# Mutating a nanobody against a putative Se/S carrier protein-like domain

The starting design is a 113-residue nanobody (VHH), modelled with its CDR loops and part of its framework against a putative Se/S carrier protein-like domain-containing protein from Syntrophomonadaceae.

Target sequence: MDKSLFRTNDYCLFTFGSTSHALKAEAHLKRIGANFITIPTLREISASCGLSIKMYCDNREAYYCSIKENNILVDGVYHVTKRGNKLELQKIEGK

Starting nanobody: QVQLQESGGGLVQAGGSLRLSCAASGNIFIADAMGWYRQAPGKEREFVAAIEILGRTYYADSVKGRFTISRDNAKNTVYLQMNSLKPEDTAVYYCASAIYDYWGQGTQVTVSS

Computed backbone of the complex, before any changes:
Amino acid sequence: MDKSLFRTNDYCLFTFGSTSHALKAEAHLKRIGANFITIPTLREISASCGLSIKMYCDNREAYYCSIKENNILVDGVYHVTKRGNKLELQKIEGK
Amino acid sequence: QVQLQESGGGLVQAGGSLRLSCAASGNIFIADAMGWYRQAPGKEREFVAAIEILGRTYYADSVKGRFTISRDNAKNTVYLQMNSLKPEDTAVYYCASAIYDYWGQGTQVTVSS
């Protein structure tokens, strides 16, 4: 894992509708050597599952497609930036 | 307010061991991915170890096999077990969160030869 991903303030998230899908996504991304971290779902996001996957946004399309091809459902995709003391969230459409 | 408080630093001879603790106080939920950084005099702060919510751990190459990061979620505490310490491990050690920008104030570790 690129250690800079641990504290980067500009990144993308996958959220999930169930813990089952979150764990399958985590296991799949591990198998393919993806660069990601599993984190608790940000409190600013209303989601059914408390687990999310953090990645560099440049990887989001490839990881999304790989997960979908393996019948794992992603509930939402978010772009996160930290500005001052606030996290700014933008939900990404069409993914 | 959220604070991270490190403890367990001190003076130790080369080859010795120390265990650092990082306790969260206030309303922070320590389930975040947590990590340890260190800063030696005249150097930039560098990554040491991290642990994510599902328990995967990550280490700088210089500490692999000697340091172990762990967490106790019931106590909102993250630990760094440091074995086989070397003089080059001498630094101030900082605890940090990944998602939210919280840092501890640091604890000094000094390894004498």
């Amino acid at each position: 894992m690129d250690k800079s991903l641990f504290r980067t303030n500009d990144y993308c998230l996958f959220t999930f509708g169930s813990t089952s899908h979150a764990l399958k996504a985590e296991a799949h991304l591990k198998r393919i050597g993806a660069n990601f971290i599993t984190i608790p779902t940000l409190r600013e996001i209303s989601a059914s599952c408390g687990l999310s996957i953090k990645m560099y946004c440049d990887n989001r399309e490839a990881y999304y497609c790989s997960i979908k091809e393996n019948n794992i459902l992603v509930d939402g995709v978010y772009h996160v930036t930290k500005r001052g003391n606030k996290l700014e969230l933008q939900k990404i459409e069409g993914k | 307010q959220v604070q991270l408080q490190e403890s367990g630093g001190g003076l130790v001879q080369a080859g010795g061991s120390l265990r650092l603790s990082c306790a969260a106080s206030g309303n922070i939920f320590i389930a975040d991915a947590m990590g340890w950084y260190r800063q030696a005099p005249g150097k930039e702060r560098e990554f040491v170890a991290a642990i994510e919510i599902l328990g995967r751990t990550y280490y700088a190459d210089s500490v692999k096999g000697r340091f172990t990061i762990s967490r106790d979620n019931a106590k909102n505490t993250v630990y760094l077990q440091m074995n086989s310490l070397k003089p080059e491990d001498t630094a101030v050690y900082y605890c940090a969160s990944a998602i939210y920008d919280y840092w501890g104030q640091g604890t000094q570790v000094t390894v004498s030869s």

Numbering is sequential along each chain and follows no antibody scheme. Every structure and binding effect here is computed, not measured.

Binder Ala33, Tyr37, Ala50 and Ala98 surround target Phe6. CDR2 lies across target Ile37 and Thr38, reaching the helix that carries Leu23, Glu26 and Lys30. In CDR3, Ile99 covers target Ile39, Pro40 and Leu42, while Asp101 forms salt bridges with target Arg7 and Lys82.

## Round 1: Y58D

With Y58D, predicted binding is roughly preserved. Binder Tyr58 rests on target Met1, whereas aspartate finds no steady partner. Elsewhere, binder Phe47 gains target Phe6, and binder Arg56 hydrogen-bonds to the backbone of target Phe36. The tyrosine seems dispensable, but the start remains the working design.

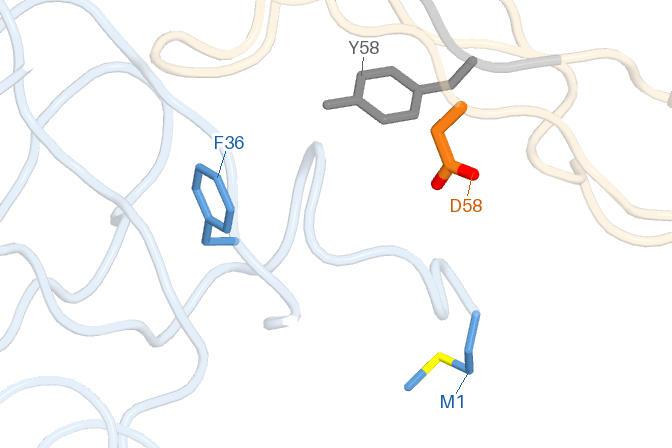
Y58D near target Met1 and Phe36, with the old side chain gray, the new one orange and target residues blue. Each close-up shows one of several predicted models, with close polar atoms joined by dashes; the discussion ignores those that don't recur across predictions.

## Round 2: Y58A, A98L, I99V

Under Y58A, A98L and I99V, the interaction is predicted to be disfavoured. These binder positions originally meet target Met1, Phe6 and the Ile39 patch, respectively; the variant has no reliable placement. Leucine may crowd Phe6, though no mutation is isolated.

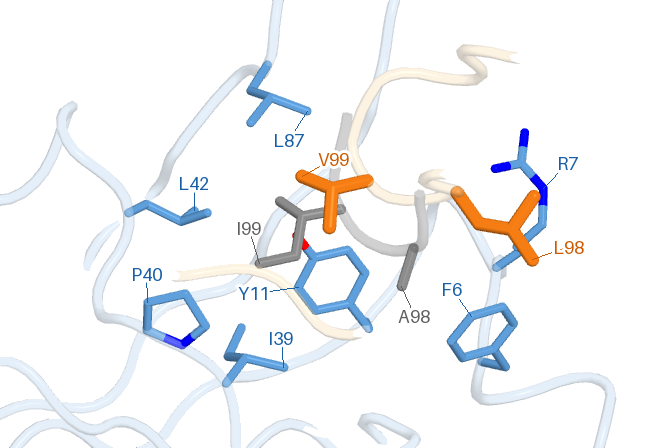
I99V and A98L, overlaid on the earlier pose, near target Phe6, Ile39, Pro40 and Leu42.

## Round 3: A33L, G35I, A98Y, D101Y

The set A33L, G35I, A98Y and D101Y underperforms the working design in prediction. Three small binder residues near target Phe6 grow, and binder Asp101 gives up the charge behind its salt bridges. Crowding or lost charge pairing could explain why the docking becomes uncertain.

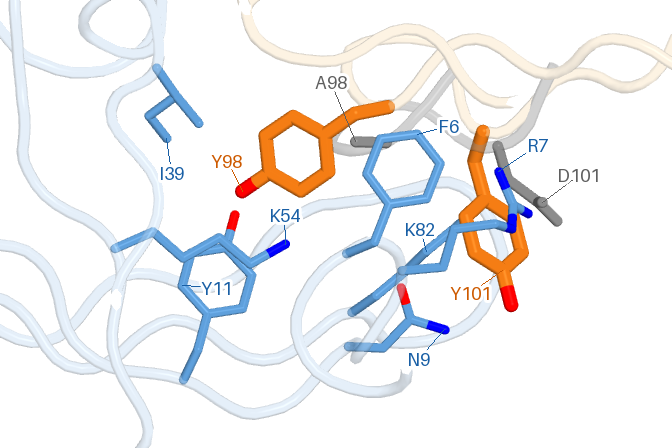
A98Y and D101Y, overlaid on the earlier pose, near target Phe6, Arg7 and Lys82.

## Round 4: A50E

A50E, placed in the working design, shifts predicted binding unfavourably. Binder Ala50 touches target Phe6, and with glutamate no dependable complex emerges. Burying a carboxylate against that nonpolar ring is probably costly.

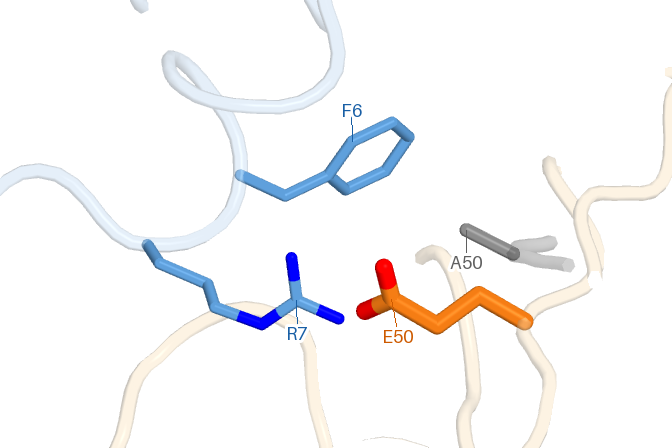
A50E near target Phe6 and Arg7.

## Round 5: A33K, I99L, Y100I, D101A

With A33K, I99L, Y100I and D101A, predicted binding is greatly diminished. The set puts a charge beside target Phe6, reshapes the contact with target Ile39, and removes the groups bonding to target Glu44, Arg7 and Lys82. No convincing pose remains, and the causes cannot be separated.

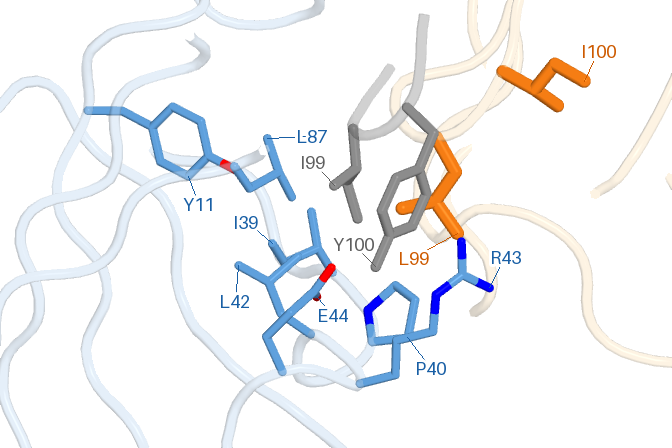
I99L and Y100I, overlaid on the earlier pose, near target Ile39, Pro40, Arg43 and Glu44.

## Round 6: S97R

Under S97R, the modelled interaction is disfavoured. Binder Ser97 hydrogen-bonds to target Arg7 through its backbone, while the mutant cannot be placed with confidence. A bulky cation may disturb the loop or repel Arg7.

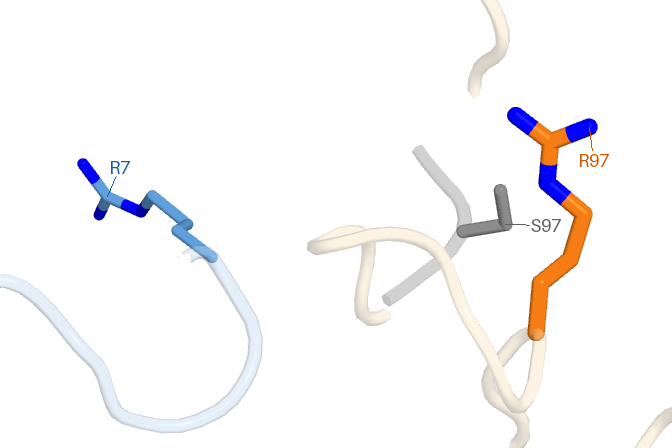
S97R beside target Arg7.

## Round 7: R56T, Y58S, A98D

The set R56T, Y58S and A98D is predicted to outperform the working design. Binder Asp98 keeps alanine's contact with target Phe6, adding a hydrogen bond to the backbone of target Arg7 and a salt bridge with target Lys54. Binder Thr56 and Ser58 only graze the target, giving up firmer contacts with its Lys30, Phe36 and Met1.

Binder Phe47 moves from target Lys3 to Ser4 and Phe6, and binder Tyr100 gains target Pro40. The new charge pair is a plausible, untested cause. All three mutations carry forward.

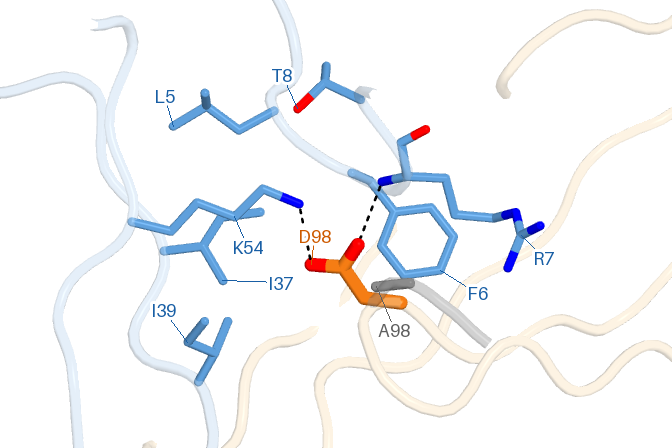
A98D among target Phe6, Arg7 and Lys54.

## Round 8: I99V

I99V, placed in the working design, shifts predicted binding favourably and is kept. Binder Val99 meets the same target Ile39, Pro40 and Leu42 as isoleucine, so the contacts do not explain the gain. Round 2's loss may therefore have come from its other mutations.

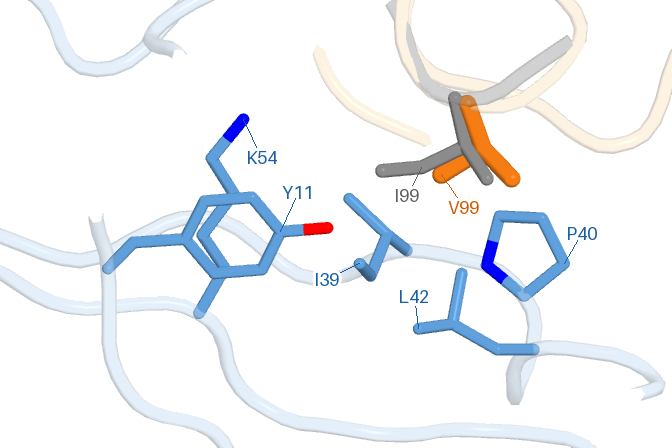
I99V against target Ile39, Pro40 and Leu42.

## Round 9: Y100L

With Y100L, predicted binding is sharply diminished. Binder Tyr100 lies against target Pro40, and leucine leaves the complex poorly defined. Aromatic rings often stack well on proline, so hydrophobicity alone may be insufficient.

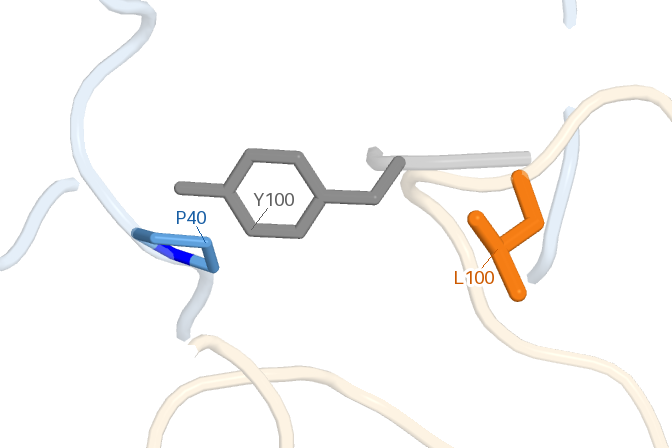
Y100L, overlaid on the earlier pose, beside target Pro40.

## Round 10: A50L

Under A50L, the interaction is predicted to be favoured. Binder Leu50 retains target Phe6 and also reaches target Ile37, although binder Ala33 loses Phe6. Binder Glu52 trades a hydrogen bond with the side chain of target Thr38 for one with its backbone, and escapes the like charge of target Glu26. Together with round 4, this suggests a nonpolar site. Leu50 joins the working design.

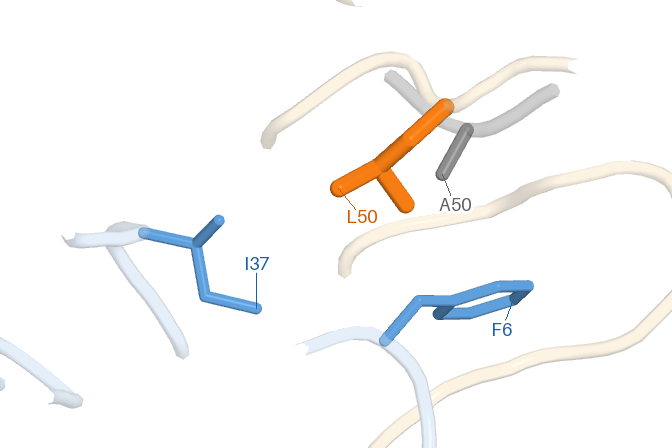
A50L beside target Phe6 and Ile37.

## Round 11: I53V

I53V underperforms the working design in prediction. Binder Ile53 spans target Ile39, Pro40 and Leu51, but valine holds only Ile39. In this loop context, the shorter side chain apparently falls short.

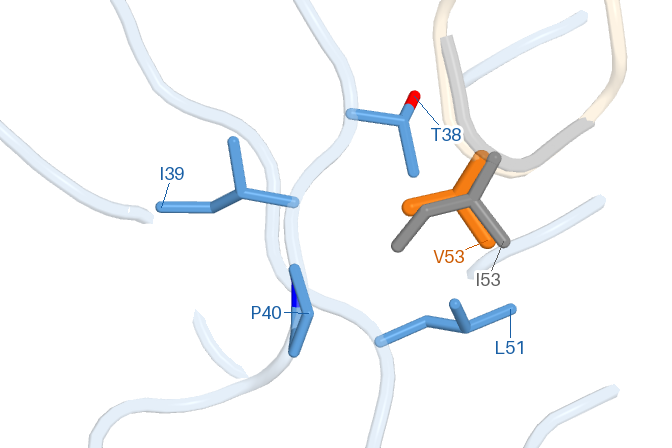
I53V near target Thr38, Ile39, Pro40 and Leu51.

## Round 12: A31P, L50A, E52G, I53V

A31P, L50A, E52G and I53V, placed together in the working design, shift predicted binding favourably. Binder Gly52 loses glutamate's hydrogen bond, but binder Val53 now bonds backbone to backbone with target Thr38 and contacts Thr38, Ile39 and Leu51. Binder Leu54 also gains Thr38. Binder Ala50 releases target Ile37, while binder Ala33 picks up both Ile37 and Phe6. Binder Pro31, like alanine, only brushes target Pro40, and binder Thr56 loses a hydrogen bond to target Lys30.

Glycine may let CDR2 settle closer to the target strand, which would explain why valine suits this context better than round 11's. No mutation is isolated, and all four carry forward.

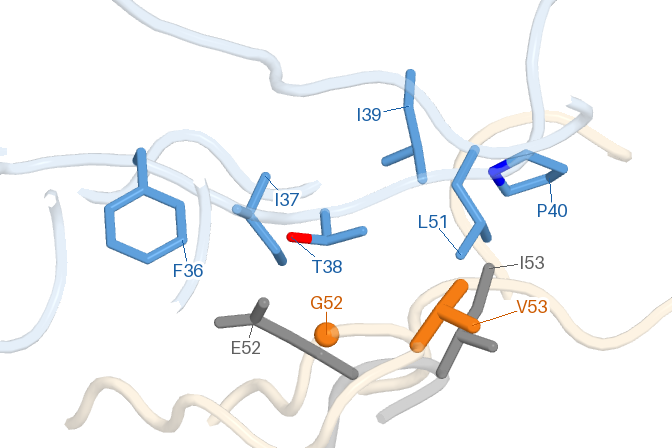
I53V and E52G along target Ile37, Thr38, Ile39 and Leu51.

## Round 13: T56R, S58A, D98L

With T56R, S58A and D98L, predicted binding is greatly diminished, and the pose becomes unreliable. Binder Thr56 had been hydrogen-bonding to target Glu26, while binder Ser58 only skimmed target Ser4. Leucine cannot reproduce binder Asp98's bonds to target Arg7 and Lys54, a plausible contributor.

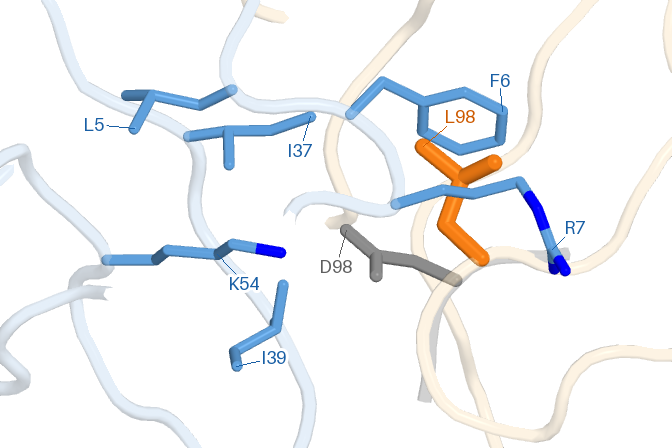
D98L, overlaid on the earlier pose, near target Phe6, Arg7 and Lys54.

## Round 14: M34Y, V53L, L54N

Under M34Y, V53L and L54N, the modelled interaction is strongly disfavoured, with no trustworthy docking. Binder Met34 had scarcely reached target Phe6. Leucine may disturb binder Val53's fit against target Thr38, and asparagine replaces binder Leu54's nonpolar cover of target Leu23 and Leu51.

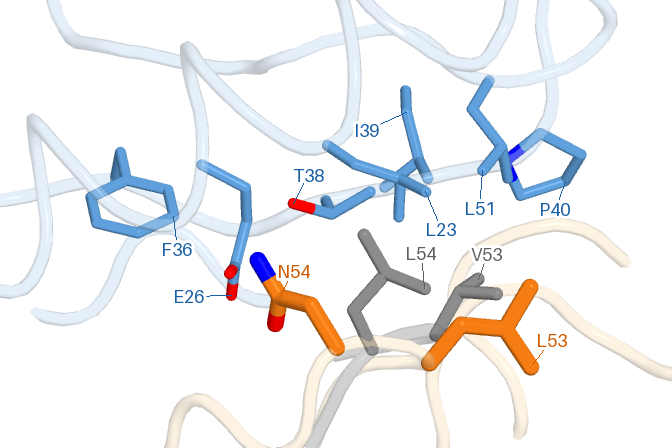
V53L and L54N, overlaid on the earlier pose, near target Leu23, Thr38 and Leu51.

## Round 15: I51S, D101F, Y102P

The set I51S, D101F and Y102P falls far below the working design in prediction, and its placement is uncertain. Binder Ile51 and Tyr102 have only marginal target contacts, but binder Asp101 pairs with target Arg7. Losing that salt bridge could matter, as could proline distorting CDR3.

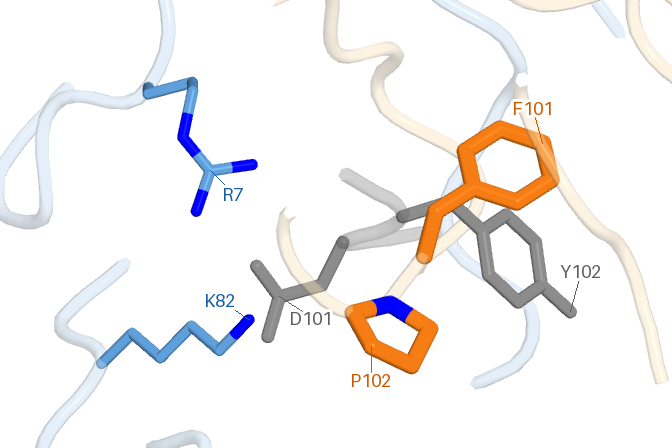
D101F and Y102P, overlaid on the earlier pose, near target Arg7 and Lys82.

## Round 16: I51Q, L54F, Y100H

I51Q, L54F and Y100H, placed in the working design, shift predicted binding unfavourably. Binder Gln51 remains peripheral, and binder Phe54 keeps leucine's partners while adding target Ala22. Binder His100, however, only grazes target Pro40. That thinner contact may outweigh the added packing.

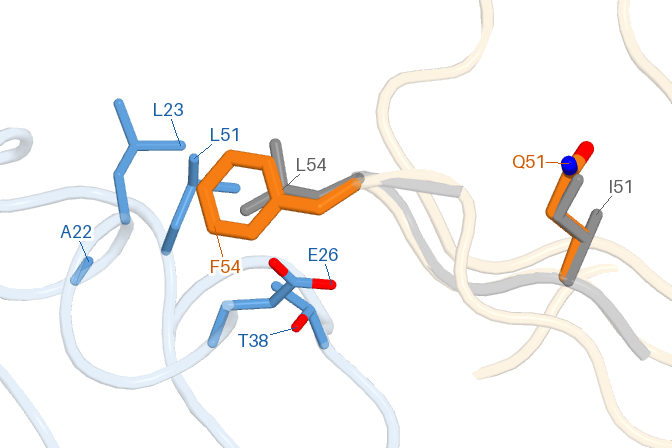
L54F and I51Q, with target Ala22, Leu23, Glu26, Thr38 and Leu51.

## Round 17: G35I, S58Y, Y100E, D101E

With G35I, S58Y, Y100E and D101E, predicted binding is sharply diminished, and no credible pose results. The set adds bulk near target Phe6 and Ser4, removes the ring against target Pro40, and lengthens the acid paired with target Arg7. Round 9 makes losing binder Tyr100 a reasonable suspect.

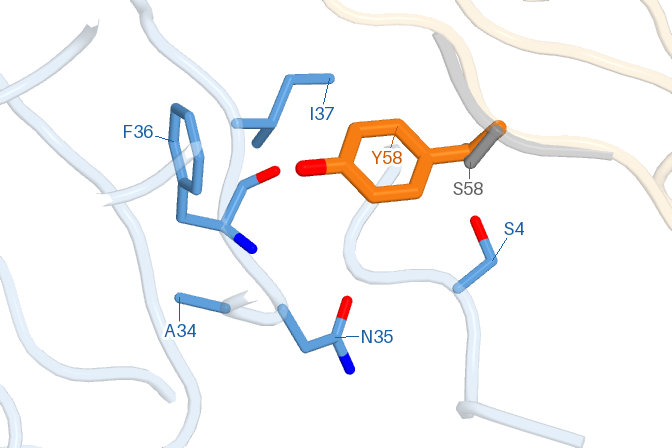
S58Y, overlaid on the earlier pose, near target Ser4, Phe36 and Ile37.

## The resulting design

The best design is that of round 12, carrying A31P, E52G, I53V, R56T, Y58S, A98D and I99V. Its modelled interface is confident, and it is predicted to bind far better than the start.

Final sequence: QVQLQESGGGLVQAGGSLRLSCAASGNIFIPDAMGWYRQAPGKEREFVAAIGVLGTTSYADSVKGRFTISRDNAKNTVYLQMNSLKPEDTAVYYCASDVYDYWGQGTQVTVSS

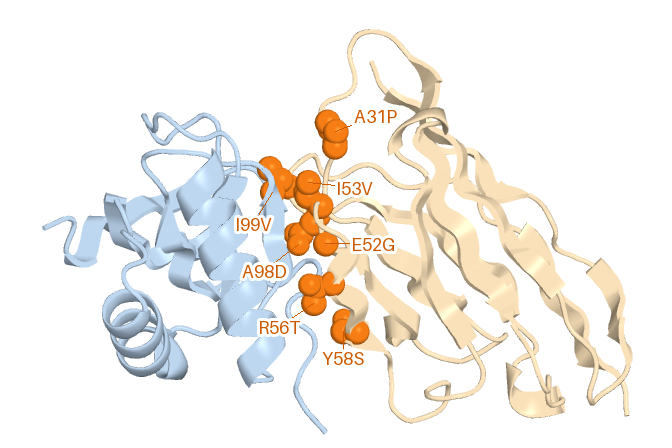
The final complex, with the target pale blue, the binder pale orange and side chains that differ from the start as orange spheres.

## What the predictions favour

Around target Phe6, the predictions favour nonpolar surfaces: binder Tyr37 and Phe47, with alanines at 33 and 50. Leucine also suits position 50 in the context tested. Target Arg7 and Lys54 are met by binder Asp98 and Asp101, with Ser97 contributing a backbone bond.

Along target Thr38 to Leu42, the favoured arrangement is binder Gly52 with Val53, a compact Val99, and Tyr100 against target Pro40. Binder Leu54 covers target Leu23 and Leu51, and binder Thr56 offers a hydroxyl to target Glu26.

The clearest things to avoid are glutamate at binder position 50, arginine at 97, leucine at 100, and valine at 53 without its accompanying mutations. Replacing either CDR3 aspartate or enlarging Ala33 or Gly35 also looks unfavourable, though that evidence comes only from combined mutations.